Scientist: The target is a DUF1428 domain-containing protein from Alphaproteobacteria.

Target sequence: MPFHDITIVPVRTERKAAYLAFSARIAEIYREHGALRVLDCWQSEEASDDADFHAADAMDDYAPASLPNMKRLAGADAAETVVVSVIEWPSREIRDRAVKTVATDPRIVATMSEEPVFDGGRVIAGGFEVALDLPGPGAESPDTGD

Starting minibinder: SLQRMINASPKKKFRFFVRMLQRLKDEGDDLDEIADVAYTVYEFLMKHIAGVLPEDVQKFKDILAELGKESPRIAATLALLN

Co-folded model of the target and the binder:
Amino acid sequence: MPFHDITIVPVRTERKAAYLAFSARIAEIYREHGALRVLDCWQSEEASDDADFHAADAMDDYAPASLPNMKRLAGADAAETVVVSVIEWPSREIRDRAVKTVATDPRIVATMSEEPVFDGGRVIAGGFEVALDLPGPGAESPDTGD
Amino acid sequence: SLQRMINASPKKKFRFFVRMLQRLKDEGDDLDEIADVAYTVYEFLMKHIAGVLPEDVQKFKDILAELGKESPRIAATLALLN
């Protein structure tokens, strides 16, 4: 059963380029250790509001301050952007093995000598089993062109 | 994941690595895997020697000395420290 590690962290908006460069290096290492895919999602300023995703009439029954949002969840202030990262694994067993081997990869240990691009104390992390996986209509042709 | 440690001081990071090695030793993990970790921690130490506590360096050496009795690779890493 596919497994995902998902993390949420606030990052200073001015540090976007430094964060993404760091994340790209880390993502490559995870892929070498067996991750199928790594997504690193930088929160959109234009699409960060509930009203952008939900129908306006669906919002009518809620006080504006009563709803959770990504910045409130992450504890991000106005100078910060929320980053959501997903590491997709083929199985829990492969992921459990890889988490140990990544933690001792010399390239990962070497990053501990670099200037930090986020605050590790503010990371929210969780492991998720994939309960539903419905690819888009155009993604269902793996057997036709092998 | 080491994300929690990314902005920690070298002193705190090294102490964490020494504790990680102690746990691997106590759990009886594969000596070749421990040797890989030990060398990586040695490289970290050499970059940050002025920023770590001498007692943590001694604890690192003590772990390597015990494991080095059964691992030539770990004994070789200890020799680099002496």
């Amino acid at each position: 059963m596919p497994f995902h590690d998902i993390t949420i962290v606030p990052v200073r908006t001015e540090r976007k380029a430094a964060y993404l460069a760091f994340s790209a290096r880390i993502a490559e290492i995870y892929r070498e250790h067996g991750a199928l895919r790594v997504l690193d999602c930088w929160q959109s300023e234009e699409a960060s509001d509930d009203a952008d995703f939900h129908a306006a009439d669906a919002m009518d029954d809620y006080a504006p301050a009563s709803l959770p949002n990504m910045k409130r969840l992450a504890g991000a202030d106005a100078a910060e952007t929320v980053v959501v990262s997903v590491i997709e694994w083929p199985s829990r067993e492969i992921r459990d093995r890889a988490v140990k081997t990544v933690a001792t990869d010399p390239r990962i240990v070497a990053t501990m000598s670099e200037e930090p691009v986020f605050d590790g104390g503010r990371v929210i992390a969780g492991g998720f089993e994939v309960a539903l996986d419905l690819p888009g209509p155009g993604a269902e042709s793996p057997d036709t062109g092998d | 994941s080491l994300q929690r440690m990314i902005n920690a001081s070298p002193k705190k990071k090294f102490r964490f690595f020494v504790r990680m090695l102690q746990r691997l030793k106590d759990e009886g993990d594969d000596l070749d895997e421990i040797a890989d970790v030990a060398y990586t921690v040695y490289e970290f130490l050499m970059k940050h020697i002025a920023g770590v506590l001498p007692e943590d360096v001694q604890k690192f050496k003590d772990i390597l000395a015990e494991l080095g009795k059964e691992s030539p690779r770990i004994a070789a890493t200890l020799a680099l420290l002496n």

Colleague: Every structure and binding outcome here is a computed prediction, not a measurement.

Scientist: In the first trial, binder Val37 in helix 2 rests against target Thr104. Any binding benefit from Val37 to Phe?

Colleague: Yes, a predicted benefit. The ring keeps that contact and reaches target Val109, probably covering more hydrophobic surface. Binder Glu27 also gains a salt bridge to target Lys100. This becomes the parent sequence, the base for further edits.

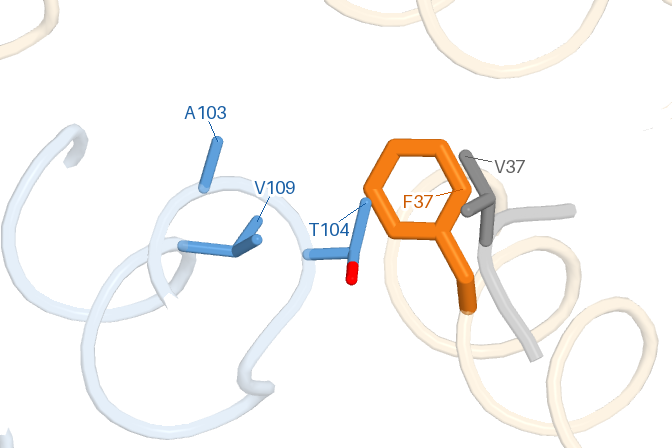
Val37 to Phe near target Thr104 and Val109, with the old side chain gray, the new one orange and target residues blue. In every panel, a dashed line is a polar contact in that particular model; the description keeps to bonds found in a majority of the models.

Scientist: Binder Arg4, in the opening loop, touches target Gly120 and hydrogen-bonds to the Val123 backbone. Would Arg4 to Glu hurt binding?

Colleague: Yes, it's predicted to hurt, so Arg stays. The variant cannot be placed reliably, but an acid may be poorly suited to the backbone carbonyls nearby.

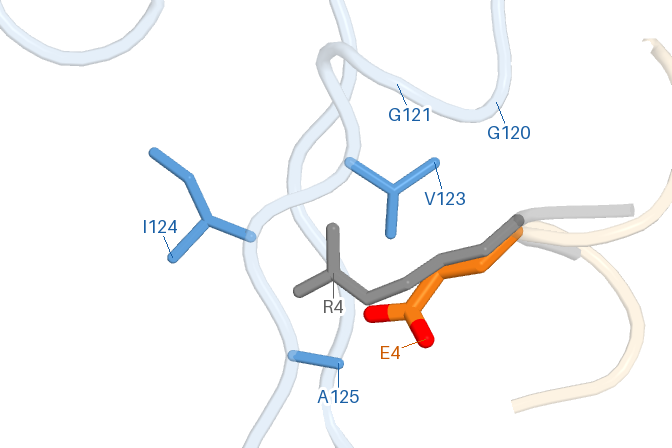
Arg4 to Glu near target Gly120, Gly121 and Val123.

Scientist: Binder Thr40, in helix 2, meets target Pro106 and Val109. Does Thr40 to Ala retain less affinity than the parent sequence?

Colleague: No, it's predicted to hold far more, and the edit is kept. Ala touches the same residues, suggesting that a small nonpolar side chain fits this spot more comfortably.

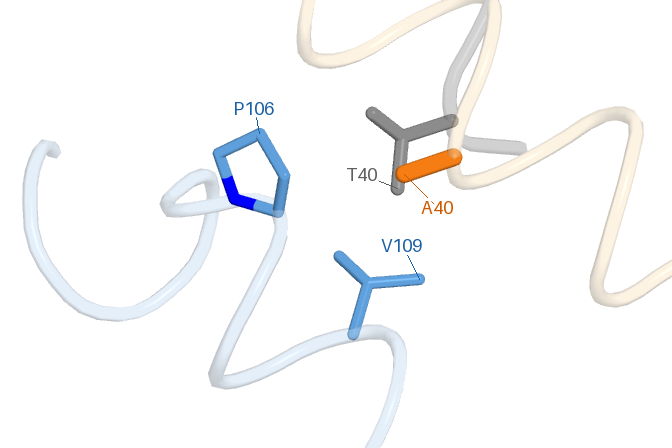
Thr40 to Ala beside target Pro106 and Val109.

Scientist: Binder Arg4 still bonds to the backbone of target Val123. Any benefit from Arg4 to Val?

Colleague: None. It's a large predicted liability, with no trustworthy bound structure. A short, branched hydrophobe may be a poor partner for exposed polar backbone.

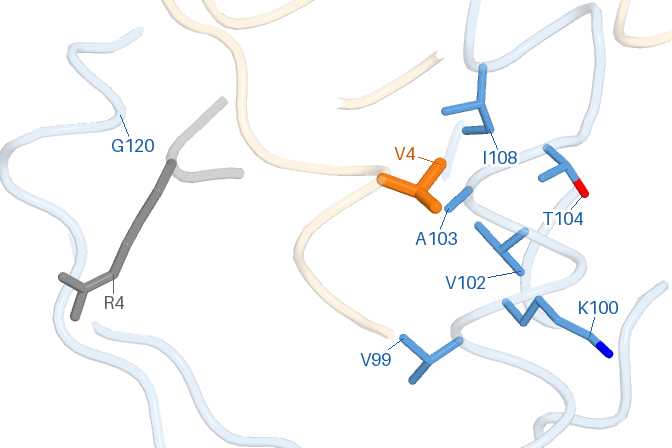
Arg4 to Val, overlaid on the parent's pose, with target residues including Ala103, Ile108 and Gly120.

Scientist: Along with that Arg4 bond, binder Lys13 in helix 1 touches target Met112 and bonds to its backbone. Would Arg4 to Leu plus Lys13 to Pro hurt?

Colleague: Yes, they're predicted to hurt badly. Leu touches target Val123 without the bond, and Pro has no lasting contact. Proline may also disturb the helix, but the two effects can't be separated.

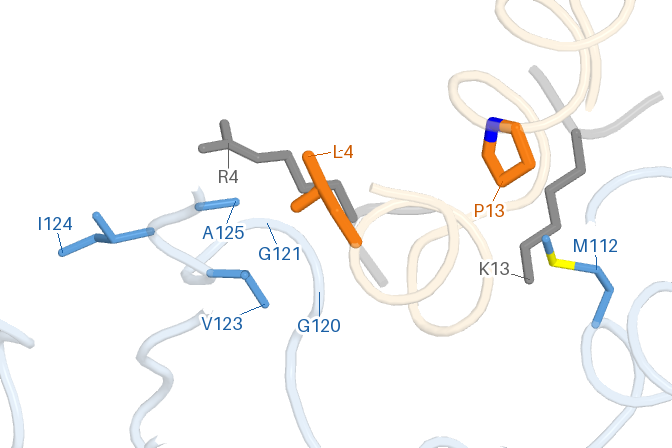
Arg4 to Leu and Lys13 to Pro, with target Met112 and Val123.

Scientist: Binder Ala40 sits against target Pro106 and Val109. Does Ala40 to Met retain less affinity?

Colleague: Yes, far less in the prediction. Met meets the same partners, so its extra length probably crowds a close fit.

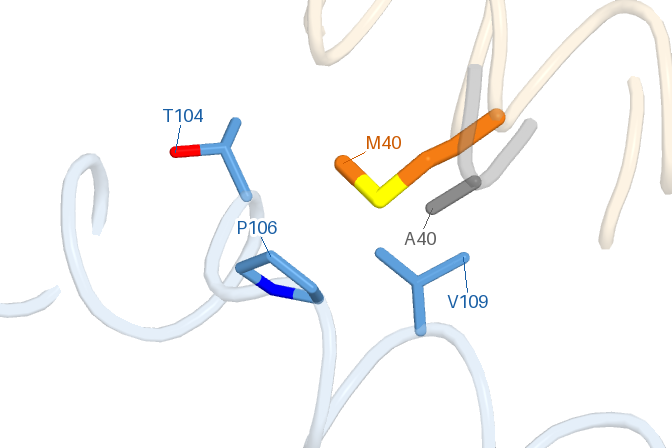
Ala40 to Met near target Thr104, Pro106 and Val109.

Scientist: Binder Met20, in helix 1, lies against target Lys100 and Thr104. Any benefit from Met20 to Tyr?

Colleague: None. Predicted binding is much weaker, and the placement is too uncertain to read contacts. Perhaps a rigid ring cannot settle where flexible Met does.

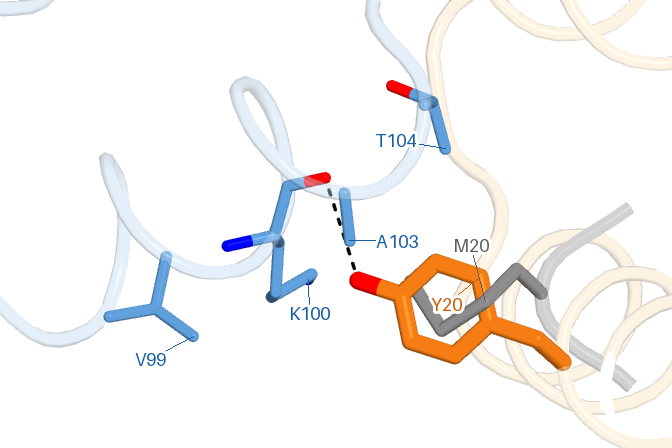
Met20 to Tyr near target Lys100, Ala103 and Thr104.

Scientist: Would binder Ala40 to Trp hurt, at the contact with target Pro106 and Val109?

Colleague: Yes, it's predicted to hurt severely. No dependable arrangement emerges, and the indole is likely too big for the space.

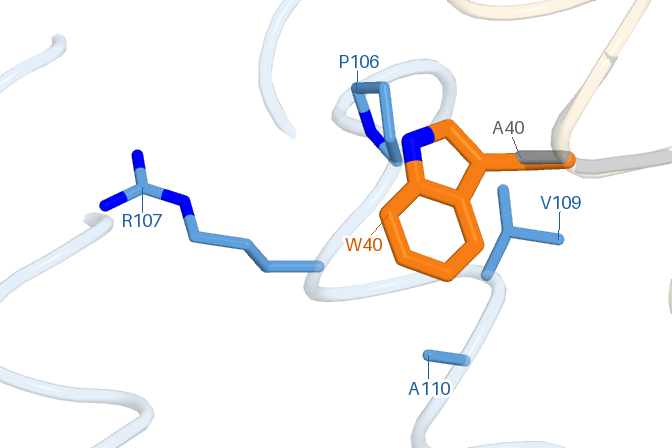
Ala40 to Trp, overlaid on the parent's pose, near target Pro106 and Val109.

Scientist: Against that same target pair, does Ala40 to Glu retain less affinity?

Colleague: Yes, it's predicted to retain less. Glu keeps both contacts and adds target Ala110, but placing a larger, charged group on a nonpolar patch probably costs more than it gains.

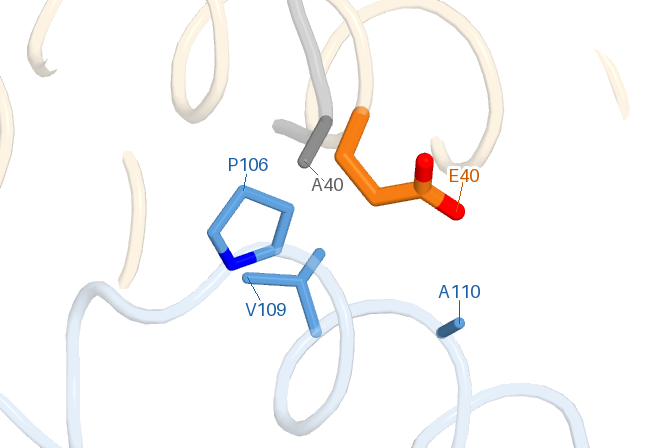
Ala40 to Glu beside target Pro106, Val109 and Ala110.

Scientist: Binder Leu2, in the opening loop, touches target Val102, Ala103 and Ile108. Any benefit from Leu2 to Trp?

Colleague: Yes, a predicted benefit, and it joins the parent sequence. Trp contacts target Phe22, Ile26, Ala103, Ile108 and Met112, and hydrogen-bonds to Tyr30. The indole seems to fill a broad hydrophobic pocket while finding a polar partner.

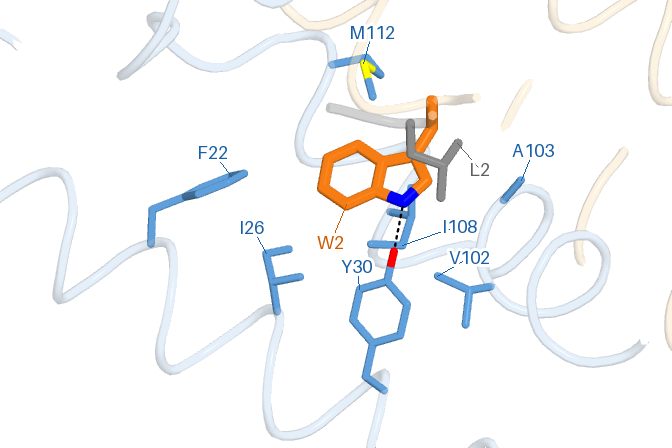
Leu2 to Trp among target Phe22, Ile26, Tyr30, Ile108 and Met112.

Scientist: Binder loop residue Asn7 touches target Pro116 and Asp119, bonding to Asp119 and the Gly120 backbone. Would Asn7 to Leu hurt?

Colleague: Yes, a large loss is predicted. Leu keeps the packing but makes neither hydrogen bond. A bulky hydrophobe probably covers polar groups here without satisfying them.

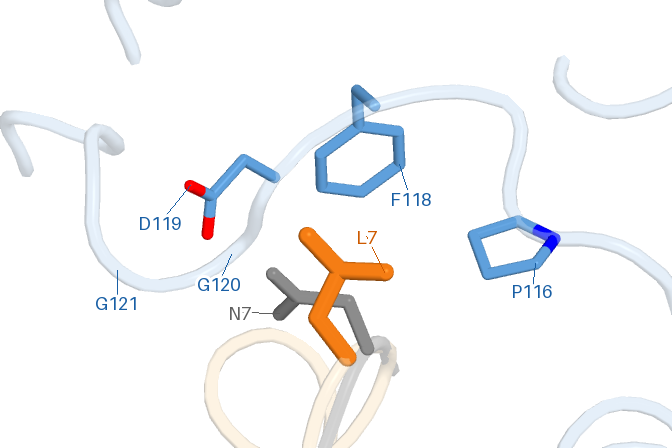
Asn7 to Leu near target Pro116, Asp119 and Gly120.

Scientist: Binder Trp2 occupies that pocket by target Phe22 and Tyr30. Does Trp2 to Thr retain less affinity?

Colleague: Yes, modelled affinity falls. Thr only grazes target Tyr30, Ala103 and Met112, apparently leaving much of the pocket empty.

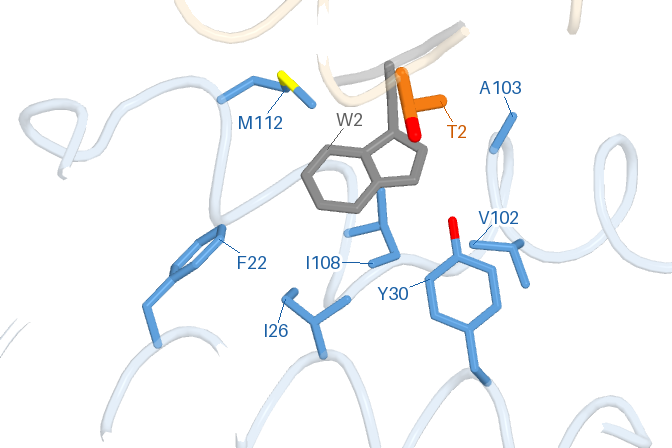
Trp2 to Thr among target Phe22, Tyr30, Ala103 and Met112.

Scientist: Any benefit from binder Ala40 to Tyr, where Ala meets target Pro106 and Val109?

Colleague: None. It's a major predicted liability. Tyr touches Pro106 but loses Val109, again suggesting too little room for a ring.

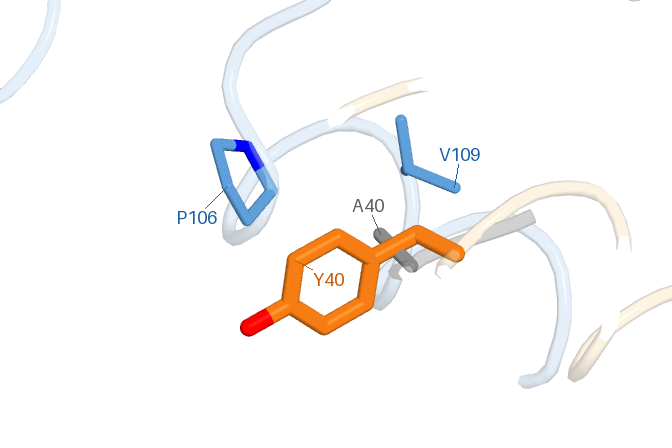
Ala40 to Tyr beside target Pro106 and Val109.

Scientist: Binder Asn7 bonds to target Asp119 and Gly120, while Arg23 in binder helix 1 has no consistent partner. Would Asn7 to Gly plus Arg23 to Glu hurt?

Colleague: No, they're predicted to help, and both carry forward. Gly only brushes target Pro116 and Phe118, and Glu has no stable contact. However, binder Ile6 gains a backbone-to-backbone hydrogen bond with target Gly120. Glycine may let the loop settle differently, though neither edit can be credited alone.

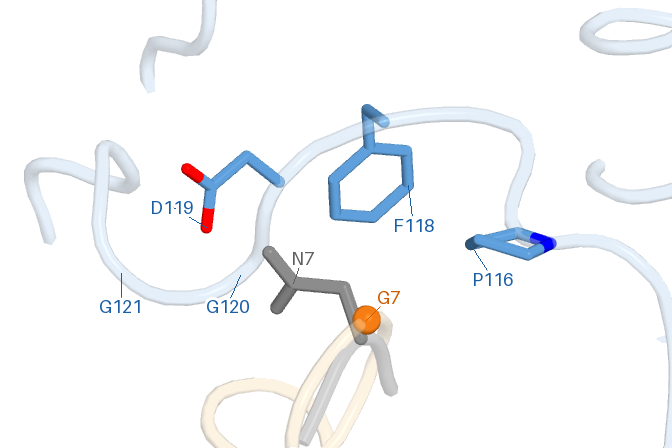
Asn7 to Gly near target Pro116, Phe118 and Gly120.

Scientist: Binder Asp29, in a loop, has no regular target contact. Does Asp29 to Glu retain less affinity?

Colleague: No, it's predicted to retain about the same. Glu has the same charge and also lacks a partner, which likely explains it. Asp stays.

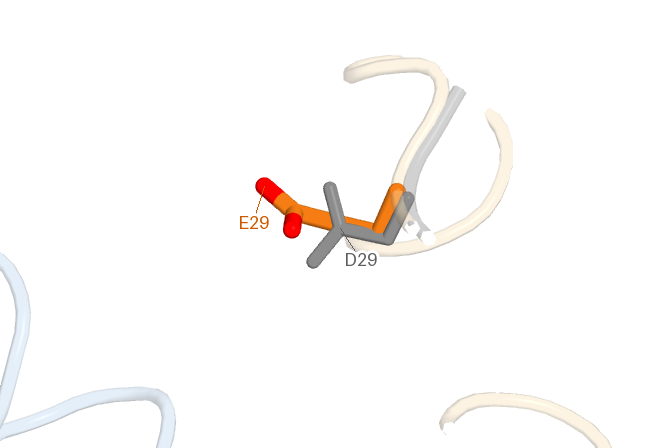
Asp29 to Glu, with no target residue close enough to draw.

Scientist: Binder Arg4 now bonds to the backbones of target Gly120 and Val123, and leans on Val123. Any benefit from Arg4 to His?

Colleague: No predicted benefit, no harm, so Arg stays. His only skims target Gly120, Gly121 and Val123. The contacts don't explain why losing those bonds is tolerated.

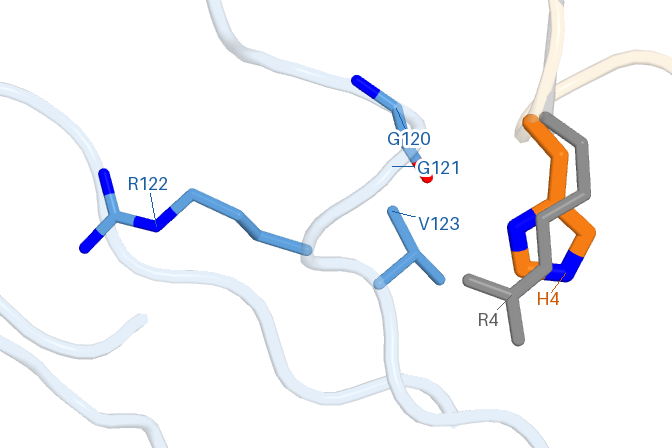
Arg4 to His near target Gly120, Gly121 and Val123.

Scientist: Binder His48, in helix 2, touches and hydrogen-bonds to target Ser113. Would His48 to Arg hurt?

Colleague: No, no real effect is expected. Arg touches the same serine and bonds to its backbone, plausibly an even trade. His stays.

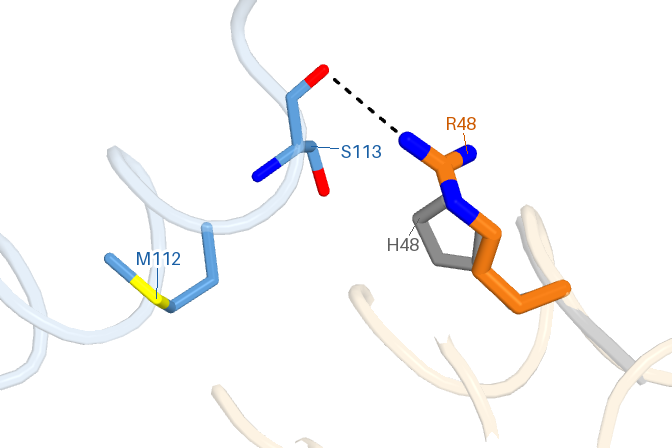
His48 to Arg beside target Met112 and Ser113.

Scientist: Its neighbor, binder Lys47, just grazes target Ser113. Does Lys47 to Arg retain less affinity?

Colleague: No, computed affinity is about the same. Arg makes the same glancing contact, so the position seems peripheral. Lys stays.

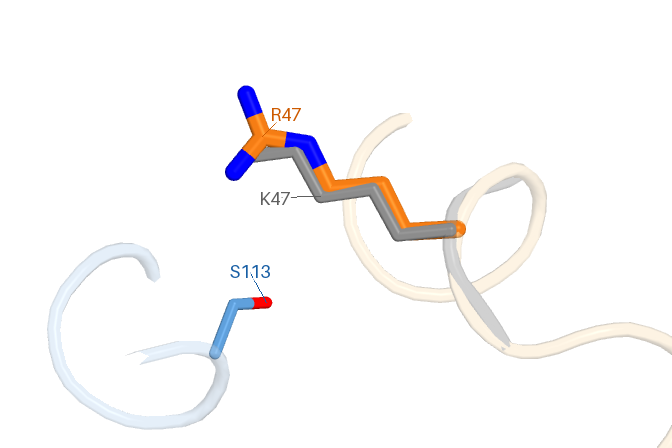
Lys47 to Arg near target Ser113.

Scientist: Binder loop residue Ile6 contacts target Phe22, Pro116 and Phe118, with that backbone bond to Gly120. Any benefit from Ile6 to Val?

Colleague: Neither benefit nor harm is predicted, and Ile stays. Val loses Phe22 but keeps the rest, which appears to be enough.

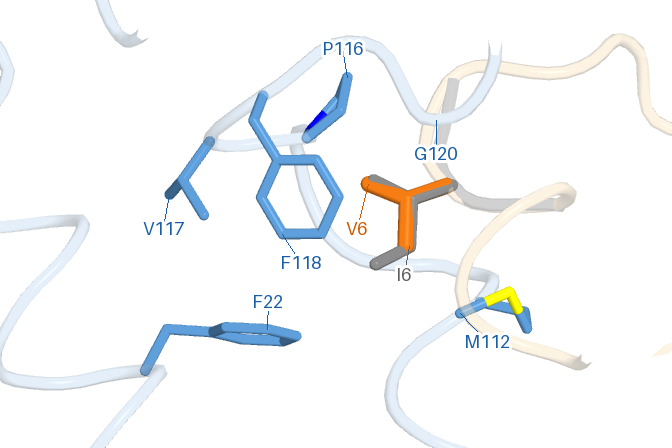
Ile6 to Val among target Phe22, Pro116, Phe118 and Gly120.

Scientist: Which design ranks best overall?

Colleague: The one carrying Leu2 to Trp, Asn7 to Gly, Arg23 to Glu, Val37 to Phe and Thr40 to Ala. Its predicted binding is far better than the starting design's, and its interface is modelled with confidence.

Final sequence: SWQRMIGASPKKKFRFFVRMLQELKDEGDDLDEIADFAYAVYEFLMKHIAGVLPEDVQKFKDILAELGKESPRIAATLALLN

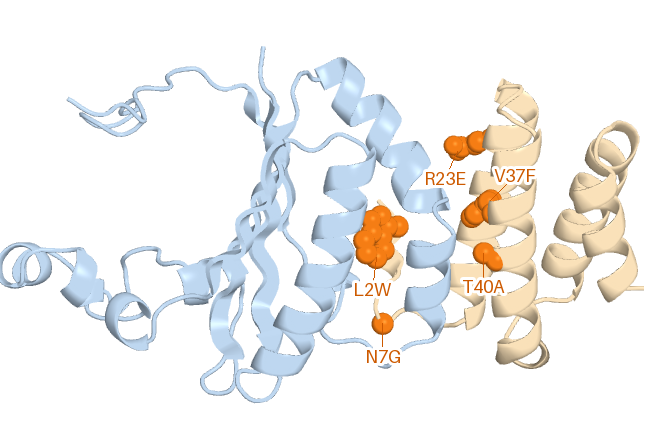
The final complex, with the target pale blue, the binder pale orange and side chains that differ from the start as orange spheres.

Scientist: So what does this target want from a binder?

Colleague: The predictions favor matching side-chain size to the available space. Binder position 2 prefers a large aromatic, Trp, for the pocket around target Phe22, Ile26 and Tyr30. Phe at binder position 37 spans target Thr104 and Val109, yet position 40, a helical turn away, does best with little Ala.

In the binder's opening loop, they favor Arg or His at 4 and a branched hydrophobe, Ile or Val, at 6. Gly7 is supported only together with Glu23. Along the binder's helices, flexible Met20 lies on target Thr104, and either His or Arg at 48 can bond to target Ser113. Binder Lys13, Phe17 and Phe44 meet target Met112, and binder Glu27 pairs with target Lys100, though no trial isolates their contributions.

The binder edits to avoid, by these predictions, are added bulk or charge at 40, a small residue like Thr at 2, Glu or Val at 4, Leu at 7, Tyr at 20, and Leu4 combined with Pro13.